# Mutating a nanobody against an HPr domain-containing protein

The target is an HPr domain-containing protein from a Candidatus Firestonebacteria bacterium, possibly just one domain of it.

Target sequence: MLSQEITIVNRLGLHARAAAQLVRMANEYPCDIHLDKDGQVSNAKSVMEVLMLGATAGTSIKVSADGEKEDEALKAIVALFDARFHELE

Starting nanobody (VHH): QVQLQESGGGLVQPGGSLTLSCAASGYTYSILIMGWFRQAPGKENEGVAAIKVRNGEITYADSVKGRFTISRDNAKDTVYLRMNSLKPEDTAIYYCASNNLNLRTRRRILYWGQGTQVTVSS

Structure prediction before any mutation:
Amino acid sequence: MLSQEITIVNRLGLHARAAAQLVRMANEYPCDIHLDKDGQVSNAKSVMEVLMLGATAGTSIKVSADGEKEDEALKAIVALFDARFHELE
Amino acid sequence: QVQLQESGGGLVQPGGSLTLSCAASGYTYSILIMGWFRQAPGKENEGVAAIKVRNGEITYADSVKGRFTISRDNAKDTVYLRMNSLKPEDTAIYYCASNNLNLRTRRRILYWGQGTQVTVSS
Repeated sequence: MLSQEITIVNRLGLHARAAAQLVRMANEYPCDIHLDKDGQVSNAKSVMEVLMLGATAGTSIKVSADGEKEDEALKAIVALFDARFHELE
Repeated sequence: QVQLQESGGGLVQPGGSLTLSCAASGYTYSILIMGWFRQAPGKENEGVAAIKVRNGEITYADSVKGRFTISRDNAKDTVYLRMNSLKPEDTAIYYCASNNLNLRTRRRILYWGQGTQVTVSS
């Protein structure tokens, strides 16, 4: 299992469009991927769980990946956060 | 593959109560989670409450904890959202949602209902 803490940098946070992108990327990998916001743990492959997290800009999230291709998965997910989900702000 | 039909919305005074229901039909055996989201005019869609089908685990948004209760019918195809102590800021269209497993592709699919309006106004 690998994990990394990130800070949400896109203005709207994990809103519907960003959540959909995250879930699509997470589903490309066979490993288990989770997001932890202050003890609330969400399956990153579930749009519903990601949206329920309610994570806003400036929020710290621990991303974890456990299983086959976990290193690639974690890097891809972190890169998506760092790219602000390809949003201009 | 899954159809969700909400009911129970309406106009209510501040401090009042409403209960929303959501009936699922179609391939309901594939449902992993059912829940409620809401969208107020000019705001982003936000999660309200969700219940995992297999183990009954419940999650609430902080803004509704202690006021709203999600429950699931014994038949496993209907969820309810009991809303107490309603405030004007609870005014929104409330959507039922389900997160389903596509057994063929093993991907999770999100289905939405049509929405039901809840208006809290004096």

Residues are numbered sequentially along each chain, not by an antibody scheme. The site on the target comprises helical residues Ala16, Arg17, Asn27, Val47, Met48, Glu49, Leu51 and Met52, strand residues Gln40, Val41 and Asn43, and loop residues His15 and Ser46.

All structures and effects on binding here are computed predictions, not measurements. Each trial mutates the current lead and is compared with it. The first lead is the starting nanobody, which cannot be placed reliably on the target.

## Trial 1: G35V and L110W

Combining G35V in CDR1 with L110W in CDR3 gives a predicted loss. Both mutations add hydrophobic bulk, but neither design has a dependable pose, so contacts cannot explain the result. The starting nanobody remains the lead.

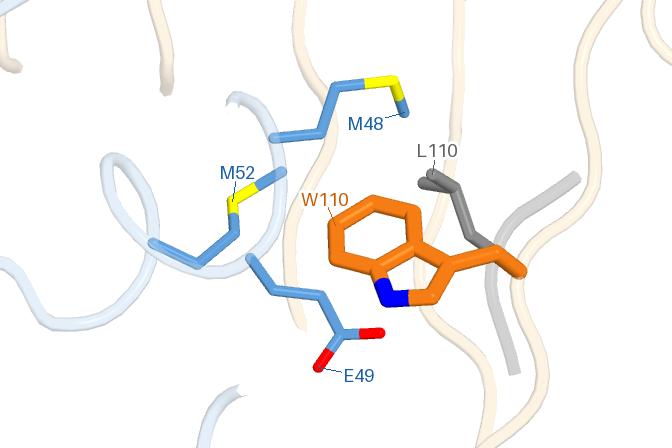
L110W near target Met48, Glu49 and Met52, with the old binder laid onto the new pose, the old side chain gray, the new one orange and target residues blue. Dashes in these pictures mark polar contacts in a single prediction; a bond that most other predictions lack is treated as absent in the text.

## Trial 2: Y29G and L110D

Y29G in CDR1 and L110D in CDR3 bring a large predicted gain. The nanobody now adopts a defined pose, in which its Asp110 hydrogen-bonds to target Ser46 and the backbone of Val47 and Met48, and rests against Met48.

Target Val47 and Met48 begin a helix, where exposed backbone NH groups typically welcome a carboxylate. Binder Gly29 makes no lasting target contact, so Asp110 is the likelier contributor, though this trial does not separate them. Both mutations are carried forward.

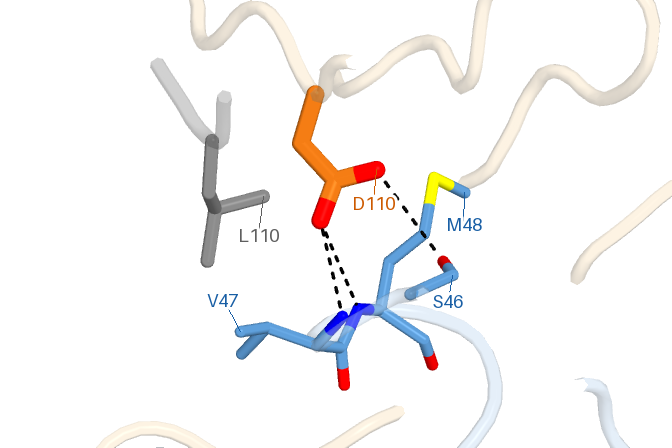
L110D with target Ser46, Val47 and Met48.

## Trial 3: A97M and N99K

The predicted effect of A97M and N99K, both in CDR3, is strongly negative. In the current lead, Ala97 and Asn99 lie against target Met48, and Asn99 hydrogen-bonds to target Ser46. The variant has no reliable placement, perhaps because longer side chains crowd this patch.

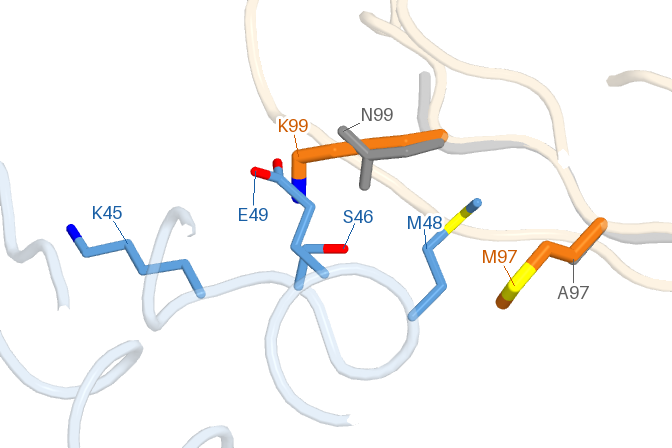
N99K and A97M laid onto the earlier pose, beside target Lys45, Ser46, Met48 and Glu49.

## Trial 4: R108E and D110H

Pairing R108E with D110H in CDR3 produces a predicted loss. Binder Arg108 lies against target Asn43 and forms a salt bridge with target Glu49. Glu108 hydrogen-bonds to Asn43 but carries the same charge as Glu49. Binder His110 only grazes target Val47, without the aspartate's hydrogen bonds.

In the binder's framework, Glu44 also loses target Ala16, and Trp112 loses target Met48. Either mutation could be responsible.

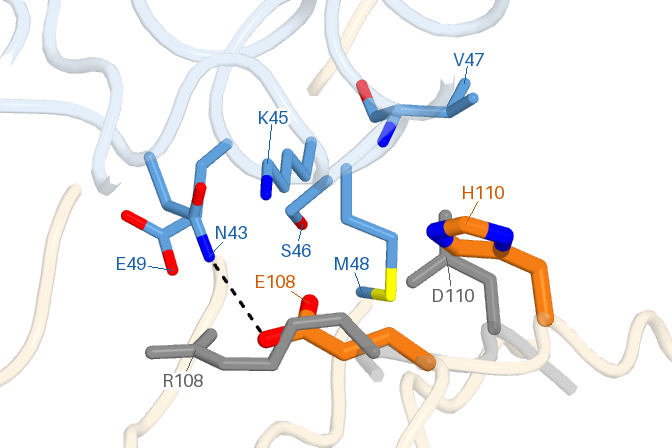
R108E and D110H with target Asn43, Ser46, Val47, Met48 and Glu49.

## Trial 5: L103Y

L103Y in CDR3 has a positive predicted effect. Neither leucine nor tyrosine touches the target consistently here, so the contacts do not explain the gain. An influence on the loop's shape is possible. Tyr103 joins the current lead.

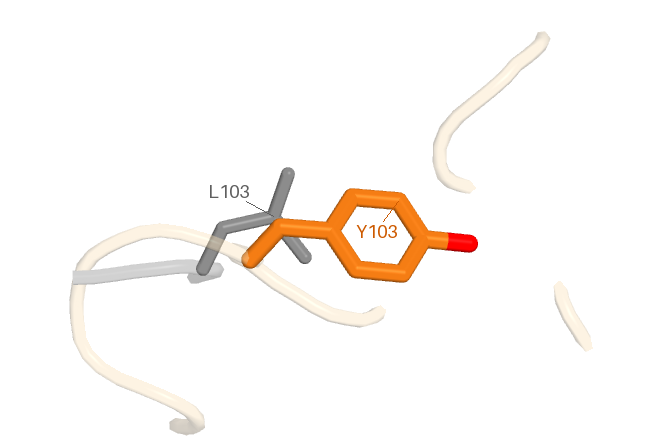
L103Y, with no target residue close enough to be drawn.

## Trial 6: I33A and N99I

With I33A in CDR1 and N99I in CDR3, the predicted loss is large. The lead's Ile33 sits against target Met48 and Glu49, and alanine offers less surface for that contact. Isoleucine at binder position 99 cannot supply a side-chain hydrogen bond to target Ser46. Either deficit might explain why the variant finds no convincing pose.

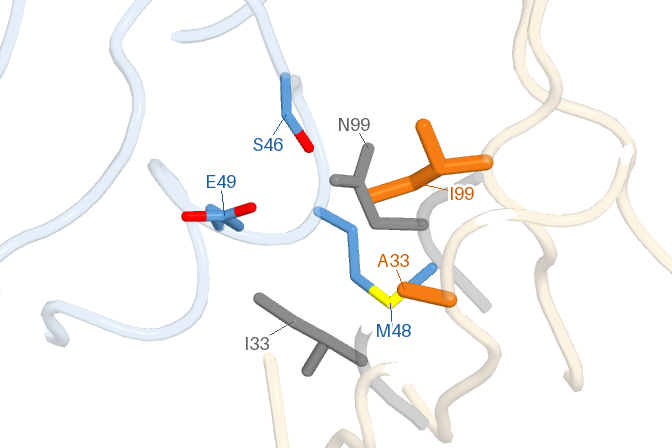
N99I and I33A with target Ser46, Met48 and Glu49.

## Trial 7: N99H and D110F

The CDR3 mutations N99H and D110F have a strongly negative predicted effect. Both original residues hydrogen-bond to target Ser46, and both give way to bulkier rings. The variant cannot be positioned with confidence, which suggests that compact polar side chains suit this spot.

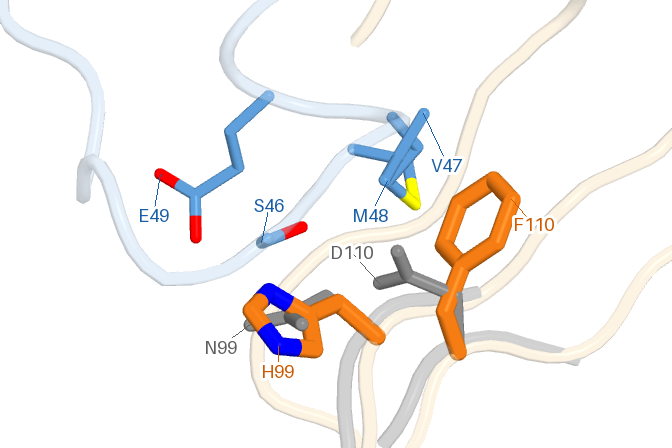
N99H and D110F laid onto the earlier pose, near target Ser46, Val47, Met48 and Glu49.

## Trial 8: R108Q

On its own, R108Q yields a predicted loss. Binder Gln108 hydrogen-bonds to target Asn43 but, being neutral, gives up the salt bridge to Glu49. Binder Asn99 also slips off target Met48. In this background, the new hydrogen bond apparently does not repay those losses.

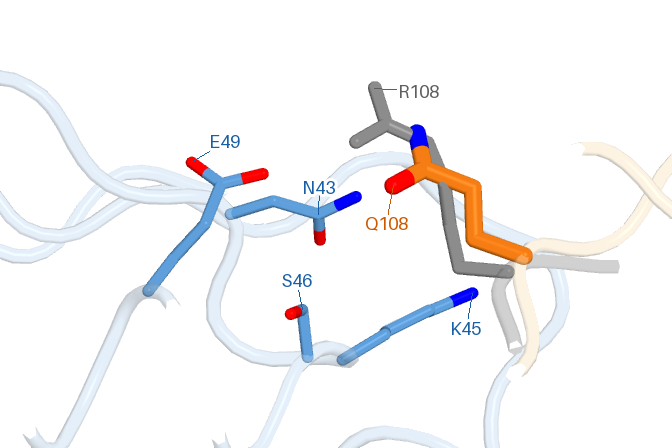
R108Q with target Asn43, Lys45, Ser46 and Glu49.

## Trial 9: S98Y and R108L

S98Y and R108L, both in CDR3, give a predicted gain. Binder Tyr98, like the serine before it, only brushes target Met48. Leu108 keeps the contact with target Asn43 and drops the salt bridge, while binder Asn99 gains a hydrogen bond to target Glu49.

The salt bridge is therefore dispensable here, possibly because Glu49 has a new partner. Neither mutation can take the credit alone, and both enter the current lead.

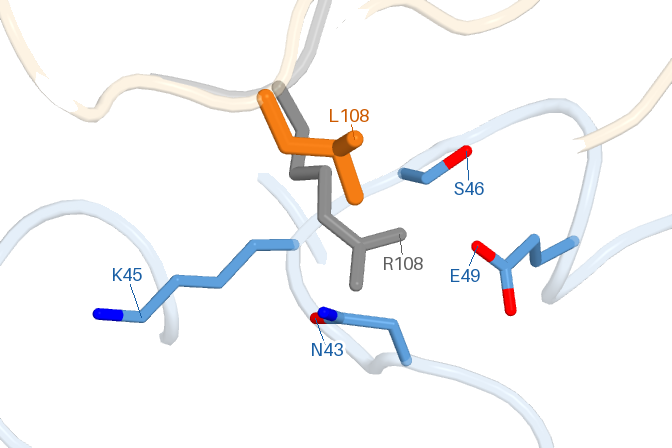
R108L with target Asn43, Lys45, Ser46 and Glu49.

## Trial 10: G35L

G35L in CDR1 causes a large predicted loss. Binder Gly35 lightly touches target Met48, whereas Leu35 skims target Leu51 and Met52 in a different pose. Glycine probably leaves room that the lead's pose requires.

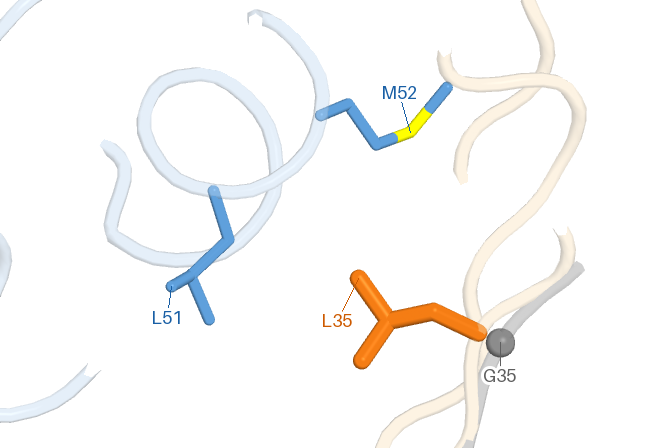
G35L near target Leu51 and Met52, with the old binder laid onto the new pose.

## Trial 11: Y98S and L108Y

For the reversion Y98S together with L108Y, the predicted effect is strongly negative. Local contacts change little: binder Ser98 still brushes target Met48, and Tyr108 still meets target Asn43. Elsewhere, binder Glu44 loses its backbone hydrogen bond and packing with target Ala16, and binder Asn99 loses its bond to target Glu49. One or both mutations may alter how the nanobody sits.

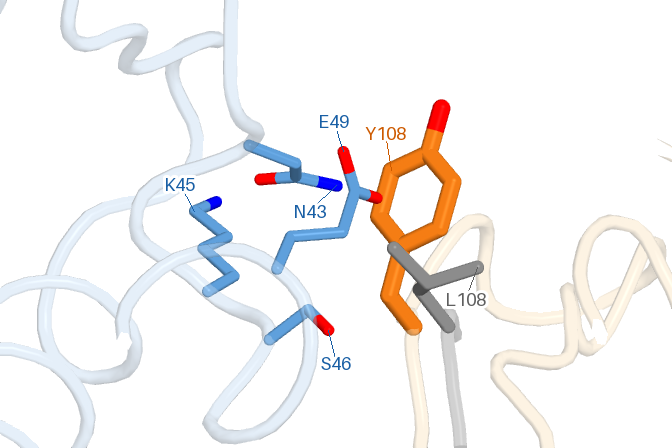
L108Y with target Asn43, Lys45, Ser46 and Glu49.

## Trial 12: A97G and D110R

A97G with D110R leads to a large predicted loss, and no trustworthy pose remains. Glycine removes the binder methyl group that meets target Met48. Arginine replaces the carboxylate bonded to target Ser46, Val47 and Met48 with a long, positive side chain, probably a poor match for the start of a helix.

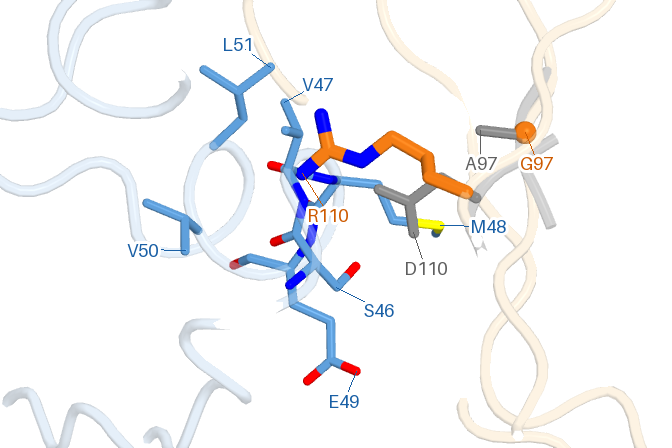
D110R and A97G laid onto the earlier pose, beside target Ser46 through Leu51.

## Trial 13: R107V and L108K

The adjacent CDR3 mutations R107V and L108K have a strongly negative predicted effect. In the current lead, Arg107 only just reaches target Asn27, and Leu108 rests on target Asn43. The variant's placement is uncertain, and these modest contacts do not readily explain so large a change.

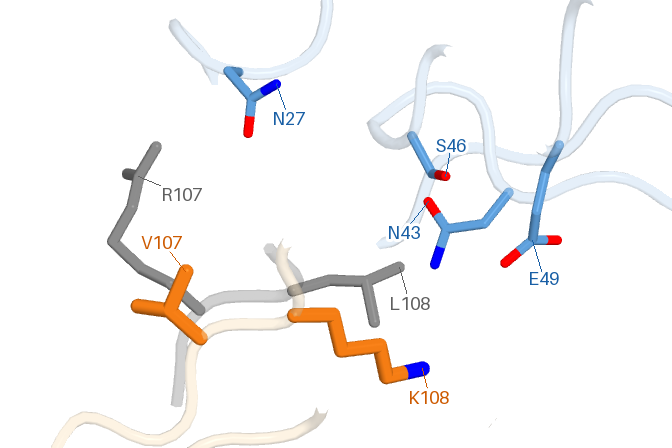
L108K and R107V laid onto the earlier pose, near target Asn27, Asn43, Ser46 and Glu49.

## Trial 14: K52S and D110N

K52S in CDR2 plus D110N gives a large predicted loss, leaving no well-defined pose. Binder Lys52 has only marginal contact with target Val41, whereas Asp110 bonds to target Ser46, Val47 and Met48. Asparagine keeps aspartate's size without its charge, which hints that the charge matters, although K52S may contribute.

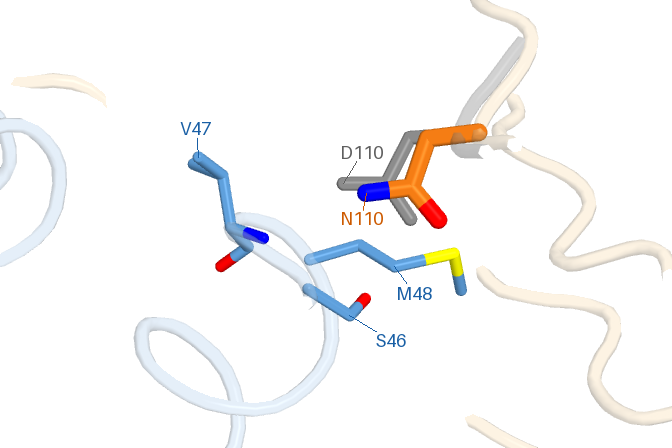
D110N laid onto the earlier pose, with target Ser46, Val47 and Met48.

## Trial 15: D110P

For D110P alone, the predicted effect is strongly negative. Proline sits against target Val47 but makes none of the aspartate's hydrogen bonds. Binder Leu108 shifts from target Asn43 to Ser46, binder Asn99 loses its bond to target Glu49, and binder Trp112 leaves target Met48. New packing between binder Arg107 and target Asn27 does not compensate.

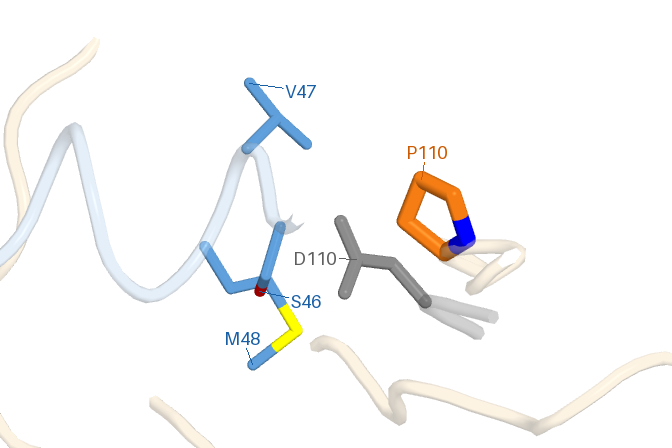
D110P with target Ser46, Val47 and Met48.

## Trial 16: D110Y

D110Y results in a large predicted loss. Tyrosine lies against target Val47 and Met48 and keeps a hydrogen bond to the Val47 backbone, but those to Ser46 and Met48 disappear. Binder Leu108, Asn99 and Trp112 change contacts as they do with proline, while binder Lys52 gains a salt bridge to target Glu49. These two single mutations suggest that Asp110 also holds neighbouring contacts in place.

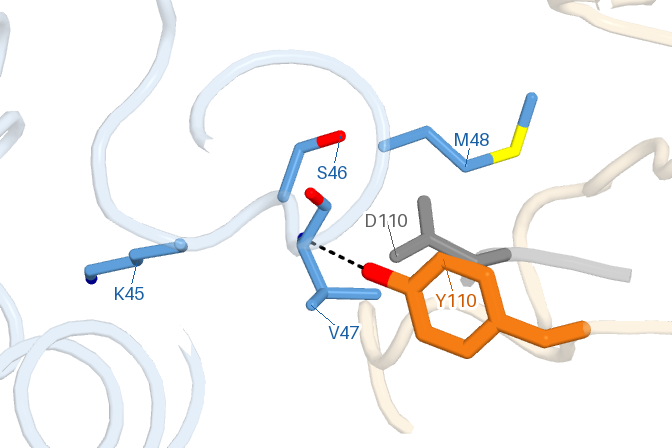
D110Y with target Lys45, Ser46, Val47 and Met48.

## The final design

The best design comes from trial 9 and carries Y29G, S98Y, L103Y, R108L and L110D. It shows a large predicted gain over the start, and its interface is modelled with moderate confidence.

Final sequence: QVQLQESGGGLVQPGGSLTLSCAASGYTGSILIMGWFRQAPGKENEGVAAIKVRNGEITYADSVKGRFTISRDNAKDTVYLRMNSLKPEDTAIYYCAYNNLNYRTRRLIDYWGQGTQVTVSS

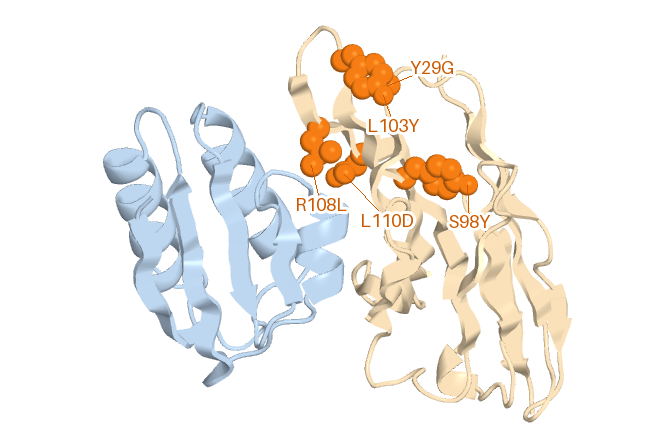
The whole final complex, with the target pale blue, the binder pale orange and side chains that differ from the start as orange spheres.

## What this target wants from a binder

The predictions favor a short, negatively charged side chain at binder position 110, bonding to target Ser46 and the backbone of Val47 and Met48. Binder Asn99 complements it with hydrogen bonds to target Ser46 and Glu49.

Target Met48 is surrounded by the binder's hydrophobic Ile33, Phe37, Ala97 and Trp112, with Gly35 apparently leaving space. Further out, binder Ala50 and Thr59 meet target Met52, and binder Glu44 bonds to target His15 and Ala16, though no trial mutates these three. Binder Leu108, against target Asn43, is favored together with Tyr98, and Tyr103 helps without a steady contact.

The predictions argue against replacing Asp110 or adding bulk at binder position 35. Changes at positions 33, 97 and 99 also look unfavorable, although that evidence comes only from paired mutations.